The target was a bacterial DUF3768 domain-containing protein: MSHDTDLIRSLNDDLRKHLIGGGAVMTPGVAALGQSFVERAVKTLAAFDDFHHANDPHQEHDMGVFEIDGHALMFKIDYYDKTLQYHSPDPANPKVTERVITLMLAEEY

The starting binder was an antibody Fv: VH: QVQLVQSGAEVKKPGASVKVSCKASGYTFDDYFLHWVRQAPGQGLEWMGYIIISFDFTKYNEKFKGKATMTSDTSASTAYMELSSLRSDDTAVYYCARLPHHSKDRDYWGQGTTVTVSS VL: DIVMTQSPSTLSASVGDRVTITCKASQSIRFKLAWYQQKPGKAPKLLISDAGTLHSGVPSRFSGSGSGTEFTLTISSLQPDDFATYFCQQSIKVPFTFGQGTKLEIK

Folding the sequences together gives this model.
Amino acid sequence: MSHDTDLIRSLNDDLRKHLIGGGAVMTPGVAALGQSFVERAVKTLAAFDDFHHANDPHQEHDMGVFEIDGHALMFKIDYYDKTLQYHSPDPANPKVTERVITLMLAEEY
Amino acid sequence: QVQLVQSGAEVKKPGASVKVSCKASGYTFDDYFLHWVRQAPGQGLEWMGYIIISFDFTKYNEKFKGKATMTSDTSASTAYMELSSLRSDDTAVYYCARLPHHSKDRDYWGQGTTVTVSS
Amino acid sequence: DIVMTQSPSTLSASVGDRVTITCKASQSIRFKLAWYQQKPGKAPKLLISDAGTLHSGVPSRFSGSGSGTEFTLTISSLQPDDFATYFCQQSIKVPFTFGQGTKLEIK
């Protein structure tokens, strides 16, 4: 596992667990389920640890799927450049990366 | 070694149904998105939908709602797509595919299943 | 649905040529664009994701660029193995639509 992979995973974990080091967005579908649902979804997102080789083969912790109240939810972390137009030139370097986590219903993906 | 092996070619009459299978091997089946893509003769690729196998959740291209039904059998490591009320314009090659969510992941495709609908 | 329009529909070229294929989206897809290669009778094969990220095992003569609504696939020096049909696909919004394809033929 490379040093860059460890850095990317750490930055992604900080964003997922604590909503720090990047932007956080939820989709209209998640928001529409109400504040109580959203609060549980954010807590579940922070506690998510079901990463394994089949769903996280690069060990970056950049995507996951979970269920609350029969709704399948997904989170995905994208690595943008500072203009938010292109993929980051170096996702391990927060000085050139705008990291964004999106929480969505699976059907919105 | 990841493989997706699909069932063989089918010839059907209008009004019939067909069930195409897609058997996965080489890793845990139920932890991945599985997509279905079709290609009519001489035409481009058309995304039909996906299934999230671990949650048995499906998302369809609206064009195929009511036409296609996607299911899976985790114990057999097999996904299925059933097409109902077949018409001649359902004639196509149907692919199952594991399409990556991460830019470094490899795609895996079945070999395709030709479904021909003729009177 | 996001419409993906490729140009040209058919391209004739010789070994050694530099070729460029364009894909235009009907609305912004940011960088969420993939390029596939398909040879007759075969399943598609992923070449590039996120507009410009070359997948493992894909020759370095392939490159991609673009963001927003306009994207290009470039083959810097065409080889015999590159004569195929190429498709773009967006992955920002369901349905994950493909372009209509560009057939690259030997001249």
């Amino acid at each position: 596992m490379s040093h860059d992979t460890d850095l990317i995973r750490s930055l992604n974990d900080d964003l997922r667990k604590h909503l720090i080091g990047g932007g956080a967005v939820m989709t209209p579908g998640v928001a529409a389920l109400g504040q109580s649902f959203v609060e549980r979804a954010v807590k579940t997102l922070a506690a998510f640890d079901d990463f394994h080789h089949a769903n996280d083969p690069h060990q970056e912790h950049d995507m996951g799927v979970f269920e609350i109240d029969g709704h399948a939810l997904m989170f995905k972390i994208d690595y943008y450049d500072k203009t938010l137009q292109y993929h980051s030139p170096d996702p391990a370097n927060p000085k050139v990366t705008e990291r964004v986590i999106t929480l969505m219903l699976a059907e919105e993906y | 070694q990841v493989q997706l092996v699909q069932s063989g070619a089918e010839v059907k009459k209008p009004g019939a149904s067909v069930k195409v299978s897609c058997k996965a091997s080489g890793y845990t089946f139920d932890d991945y998105f599985l997509h279905w893509v079709r290609q009519a003769p001489g035409q481009g690729l058309e995304w039909m939908g996906y299934i999230i196998i671990s949650f048995d959740f499906t998302k369809y291209n609206e064009k195929f709602k009511g036409k296609a039904t996607m299911t899976s059998d985790t114990s057999a490591s097999t996904a299925y797509m059933e097409l109902s009320s077949l018409r001649s314009d359902d004639t196509a090659v149907y692919y199952c595919a594991r399409l990556p969510h991460h830019s470094k992941d490899r795609d895996y495709w079945g070999q395709g299943t030709t479904v021909t609908v003729s009177s | 649905d996001i419409v993906m329009t490729q140009s040209p529909s058919t391209l004739s070229a010789s070994v050694g040529d530099r070729v460029t294929i364009t894909c235009k989206a009907s609305q912004s897809i940011r960088f969420k664009l993939a390029w596939y290669q398909q040879k007759p009778g075969k399943a598609p094969k992923l070449l590039i994701s996120d507009a410009g990220t070359l997948h493992s095992g894909v020759p370095s003569r392939f490159s991609g660029s673009g963001s927003g609504t306009e994207f290009t696939l470039t083959i810097s020096s065409l080889q015999p193995d590159d004569f195929a049909t190429y498709f773009c696909q967006q992955s920002i919004k369901v349905p994950f639509t493909f372009g209509q394809g560009t057939k690259l033929e030997i001249k």

Binder residues carry the prefix H: or L: for the heavy or light chain and are numbered sequentially along each, while target residues have no prefix. All structures and binding effects described here came from computation, not experiment.

The site comprised strands bearing Met63, Val65 and Tyr80, the loops around them, and the chain end from Ala106 to Tyr109. In the starting model, CDR-H2 lay over Val65 and Ala106, CDR-H3 met the polar loop containing His58 and Glu60, and CDR-L1 faced Tyr80, Tyr86 and His87. Both chains touched Tyr109. Each mutant was built on the best design so far, the current lead, and compared with it.

The first mutant, H:I52V, ranked far lower than the start. H:Ile52 in CDR-H2 had only grazed Val65 and Ala106, yet with valine, one methylene smaller, the complex could not be modelled reliably. Such marginal contacts did not explain so large a loss.

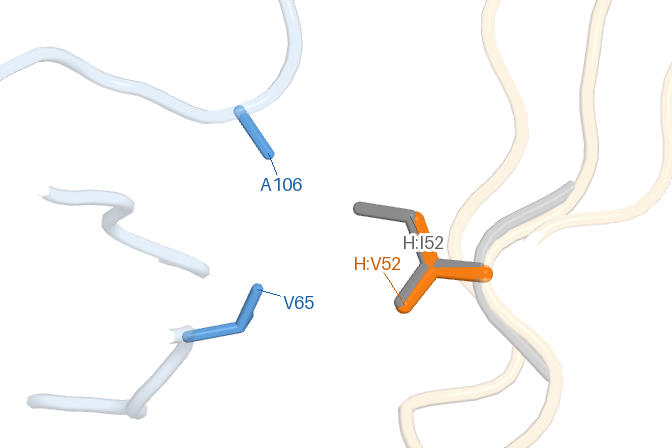
H:I52V is overlaid on the earlier pose near Val65 and Ala106, with the old side chain gray, the new one orange and target residues blue. Each close-up shows one of several predicted models, with close polar atoms joined by dashes; the description keeps to bonds found in a majority of the models.

With H:I53P and H:S103P, predicted binding was much weaker. Neither original residue had touched the target consistently, and the mutant had no dependable pose. Proline restricts the backbone and removes an amide hydrogen, so either edit may have distorted its loop.

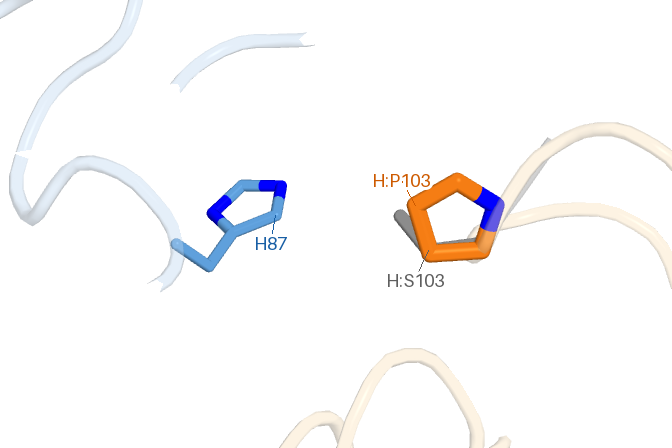
H:S103P is shown with His87.

Combining H:F55L with L:F31Y gave a better predicted binder, which became the current lead. Leucine kept Val65 and Phe66 but exchanged Glu67 for Ala72, a more natural partner for a hydrocarbon side chain. Tyrosine preserved the packing against Tyr80, Tyr86 and His87 while adding a hydroxyl. Elsewhere, H:Ile52 settled against Val65, and L:Val94 formed a main-chain hydrogen bond with Tyr109. The contributions of the two edits could not be separated.

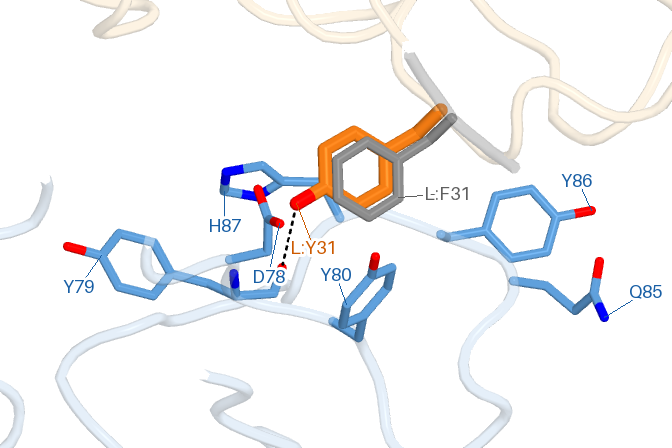
L:F31Y is shown among Tyr80, Tyr86 and His87.

H:Y50D with H:F57P decreased predicted affinity sharply. H:Tyr50 had hydrogen-bonded to the Ala106 backbone and rested against Tyr109, while H:Phe57 had covered Ala72, Ala106 and Glu107. No convincing complex remained, probably because neither a short carboxylate nor a proline could replace these aromatic surfaces of CDR-H2.

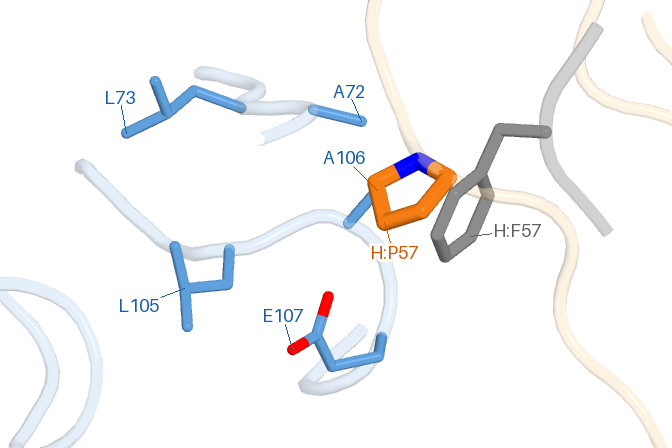
H:F57P is overlaid on the earlier pose beside Ala72, Ala106 and Glu107.

The CDR-H1 edit H:D31Y left the ranking essentially unchanged and was not kept. Tyrosine packed against Ala54 and Asn55, which aspartate had scarcely reached, but the main-chain bond between L:Val94 and Tyr109 disappeared. Gain and loss may have cancelled.

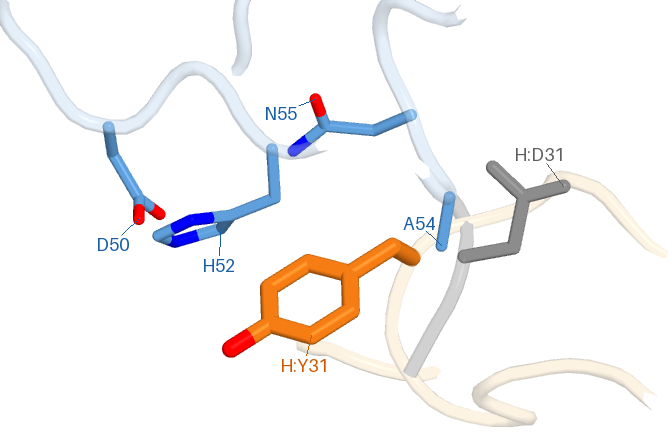
H:D31Y is shown near His52, Ala54 and Asn55.

The mutant carrying H:Y32V and H:L55N was far inferior by the score. H:Tyr32 had hydrogen-bonded to Asn55 and lain across Asn55, Gly64 and Val65, whereas valine retained only the Asn55 packing. The polar H:Asn55 hardly engaged the patch that leucine had covered, and L:Val94 lost its bond to Tyr109. Both edits withdrew contact from Val65, a plausible cause of the decline.

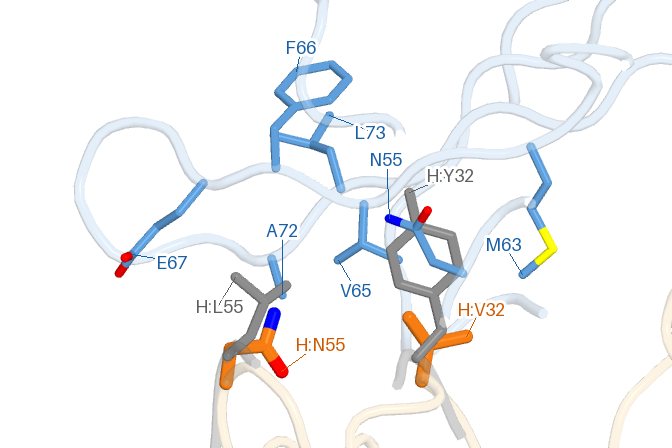
H:Y32V and H:L55N are shown with the target's Asn55, Val65, Phe66 and Ala72.

H:D30N produced a poorer predicted binder. Neither aspartate nor its neutral amide made a lasting contact from this CDR-H1 position, and the adjacent H:Asp31 actually gained contacts with His52 and Ala54. The contacts left this result unexplained.

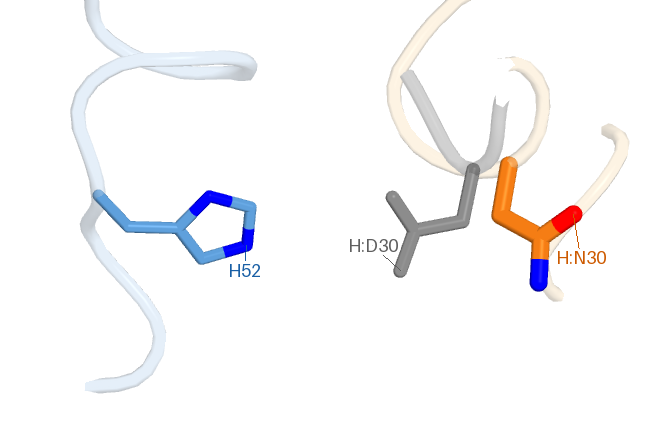
H:D30N is shown with His52.

After H:H102Q, predicted binding was about the same, and the current lead stood. The CDR-H3 histidine had touched His58 and hydrogen-bonded to Glu60, while glutamine bonded to Asp62 instead. H:His101 gained a hydrogen bond to Tyr109, but H:Asp105 lost one to His58 and H:Lys59 stopped packing against Glu107, suggesting an even exchange.

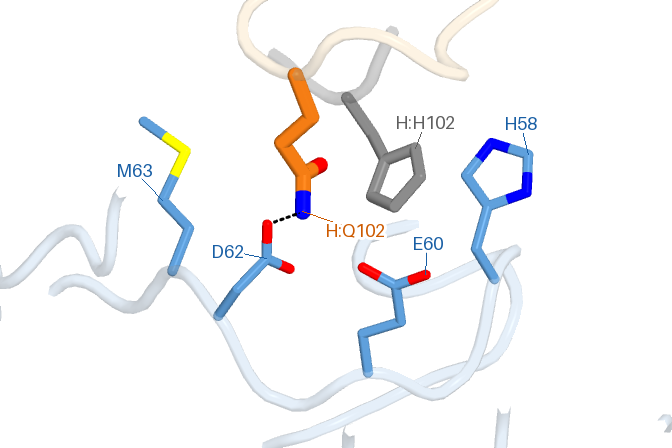
H:H102Q is shown beside His58, Glu60 and Asp62.

H:K104L together with L:V94T ranked level with the current lead and was set aside. Leucine gave up the salt bridge to Glu60, though it stayed against His58 and bonded to it through the backbone. Nearby, H:His102 switched from Glu60 to Asp62. In CDR-L3, threonine added a hydrogen bond to the Tyr109 backbone, a possible benefit that the loss at Glu60 could have masked.

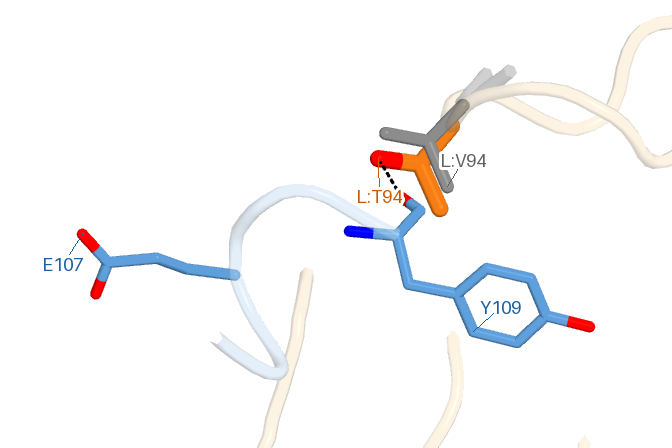
L:V94T is shown with Glu107 and Tyr109.

Pairing H:H101Y with L:V94I made predicted binding much weaker. Tyrosine lay against Met63 as histidine had, and isoleucine still touched Tyr109 but lacked valine's main-chain bond. New hydrogen bonds elsewhere, to Asp62 and Asp78, did not compensate. The larger side chains may have crowded Tyr109, although neither was tested alone.

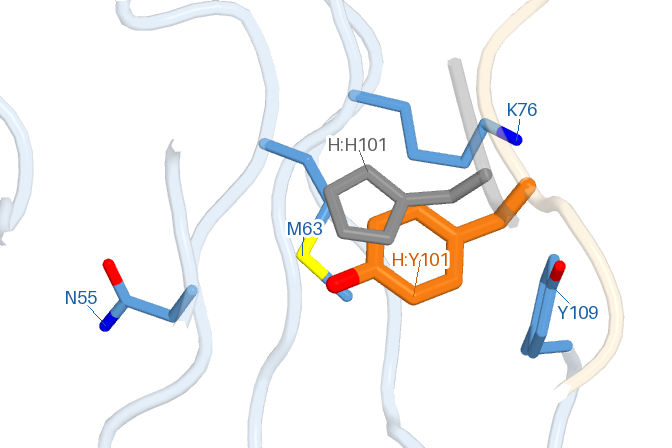
H:H101Y is shown among Met63, Lys76 and Tyr109.

The single edit L:Y31H ranked lower. Histidine met the same Tyr80, Tyr86 and His87, and H:Tyr32 gained a bond to the Ala54 backbone, so no missing partner accounted for the drop. A smaller, more polar ring perhaps covered the aromatic cluster less well.

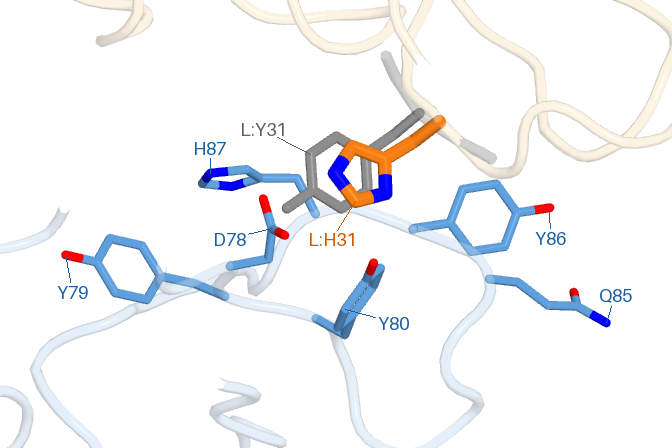
L:Y31H is shown beside Tyr80, Tyr86 and His87.

With H:R98T and L:R30W, predicted affinity decreased greatly. H:Arg98, at the base of CDR-H3, had only brushed Ala54 and Pro57, whereas L:Arg30 had both packed against Tyr80 and hydrogen-bonded to it. The mutant could not be placed with confidence. Lost loop support, a poorly fitting indole or the removal of positive charge facing an acidic target could each have contributed.

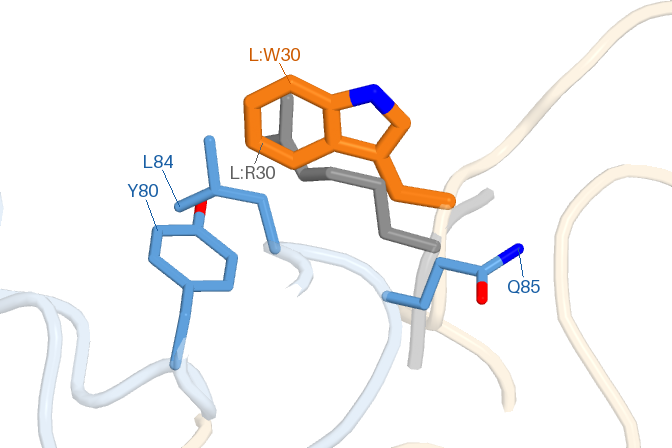
L:R30W is shown near Tyr80, Leu84 and Gln85.

H:D31Y combined with H:H102R increased predicted affinity, and both edits entered the current lead. Arginine traded histidine's contacts with His58 and Glu60 for a salt bridge to Asp62, packing against Asp62 and Met63, and a hydrogen bond to the Asn55 backbone. H:His101 also bonded to Tyr109, and H:Ser103 to His87. H:Tyr31 only skimmed Ala54 and Asn55 and had been neutral alone, so the long, cationic arginine was the likelier source of the gain.

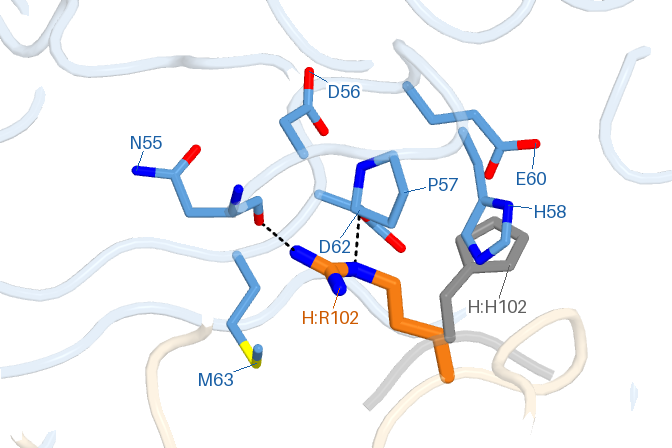
H:H102R is shown with Asn55, His58, Glu60, Asp62 and Met63.

The mutant with H:S103P and the reversion L:Y31F was inferior by the score. Proline forfeited serine's hydrogen bond to His87, while phenylalanine kept tyrosine's aromatic partners. The lost bond was the most visible cost, but a stiffer CDR-H3 or the missing tyrosine hydroxyl may also have mattered.

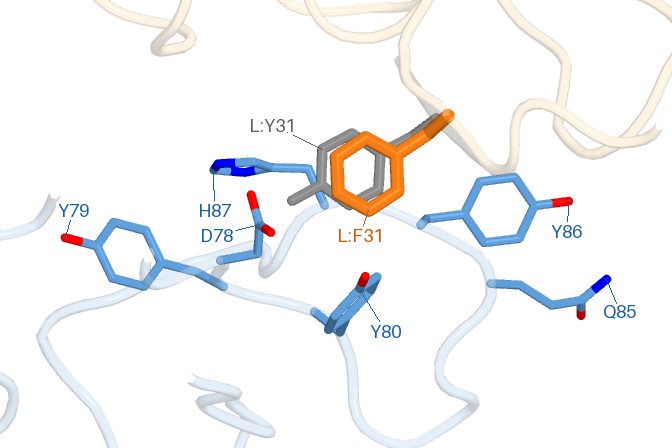
L:Y31F is shown among Tyr80, Tyr86 and His87.

L:Y31T with L:V94I yielded a far poorer predicted binder. Threonine made only glancing contact with Gln85 and Tyr86 where tyrosine had spanned the aromatic cluster. Isoleucine fell away from Tyr109, and H:Phe33 lost Met63. The light chain appeared to have loosened at two separate points.

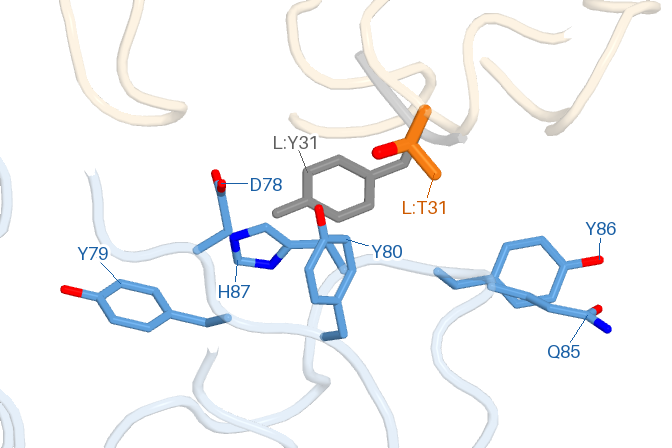
L:Y31T is shown with Tyr80, Gln85, Tyr86 and His87.

H:R102S ranked far lower. Serine scarcely reached Asp62 and Lys76, and the salt bridge, the Asn55 bond and the Met63 packing of arginine all vanished. This isolated edit supported the inference that reach and positive charge were valuable here.

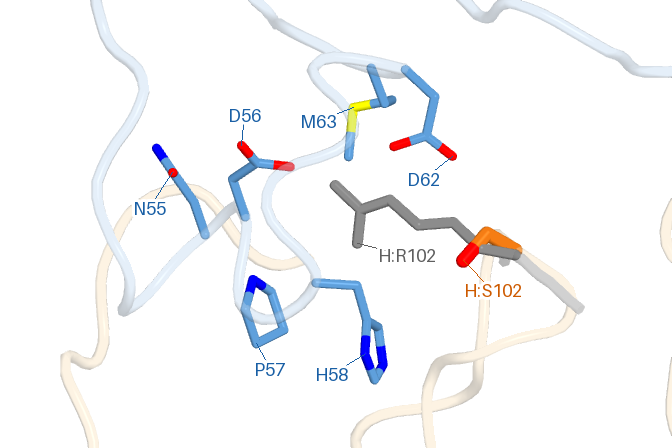
H:R102S is shown near Asn55, Asp62 and Met63.

With L:V94S, predicted binding was stronger, and the edit was kept. In the current lead, valine had merely leaned against Tyr109. Serine restored the main-chain hydrogen bond and added another from its hydroxyl to the Tyr109 backbone. Threonine had bonded similarly in a double mutant that gained nothing overall, but serine alone suggested that a small polar residue suited the target's C-terminus.

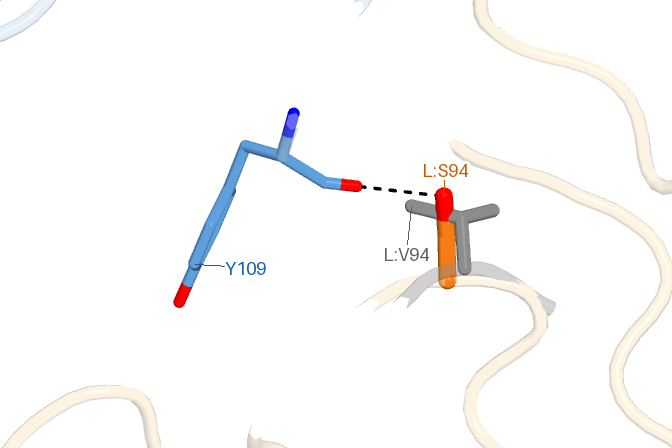
L:V94S is shown beside Tyr109.

This last mutant was the best design overall. It carried H:D31Y, H:F55L, H:H102R, L:F31Y and L:V94S, ranked far higher than the start, and had a confidently modelled interface.

Its sequence was: VH: QVQLVQSGAEVKKPGASVKVSCKASGYTFDYYFLHWVRQAPGQGLEWMGYIIISLDFTKYNEKFKGKATMTSDTSASTAYMELSSLRSDDTAVYYCARLPHRSKDRDYWGQGTTVTVSS VL: DIVMTQSPSTLSASVGDRVTITCKASQSIRYKLAWYQQKPGKAPKLLISDAGTLHSGVPSRFSGSGSGTEFTLTISSLQPDDFATYFCQQSIKSPFTFGQGTKLEIK

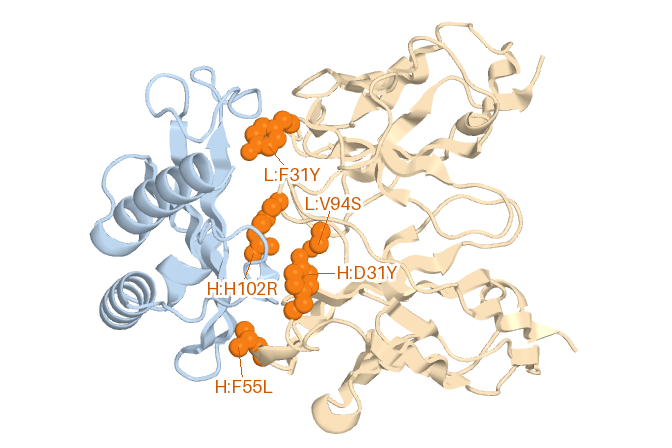
The final complex is shown with the target pale blue, the binder pale orange and side chains that differ from the start as orange spheres.

The predictions favored a binder that matched each part of the site in kind. The nonpolar surface around Val65, Ala72 and Ala106 took aromatic and aliphatic cover from H:Tyr32, H:Tyr50, H:Ile52, H:Leu55 and H:Phe57. The acidic loop took long cations, with H:Arg102 at Asp62 and H:Lys104 at Glu60, although the lysine was replaceable in one double mutant. Tyr80, Tyr86 and His87 were best served by a large aromatic residue, L:Tyr31. Tyr109 was enclosed by the rings of H:Phe33, H:Tyr50, H:His101 and L:Phe96, and its backbone favored the small hydrogen-bond donor L:Ser94.

The predictions argued against shortening H:Ile52, H:Arg102 or L:Tyr31, and against neutralizing H:Asp30 despite its lack of steady contact. On the less certain evidence of paired edits, they also disfavored proline in CDR-H2 or CDR-H3, extra bulk beside Tyr109, reduced nonpolar cover over Val65, and the joint loss of H:Arg98 and L:Arg30.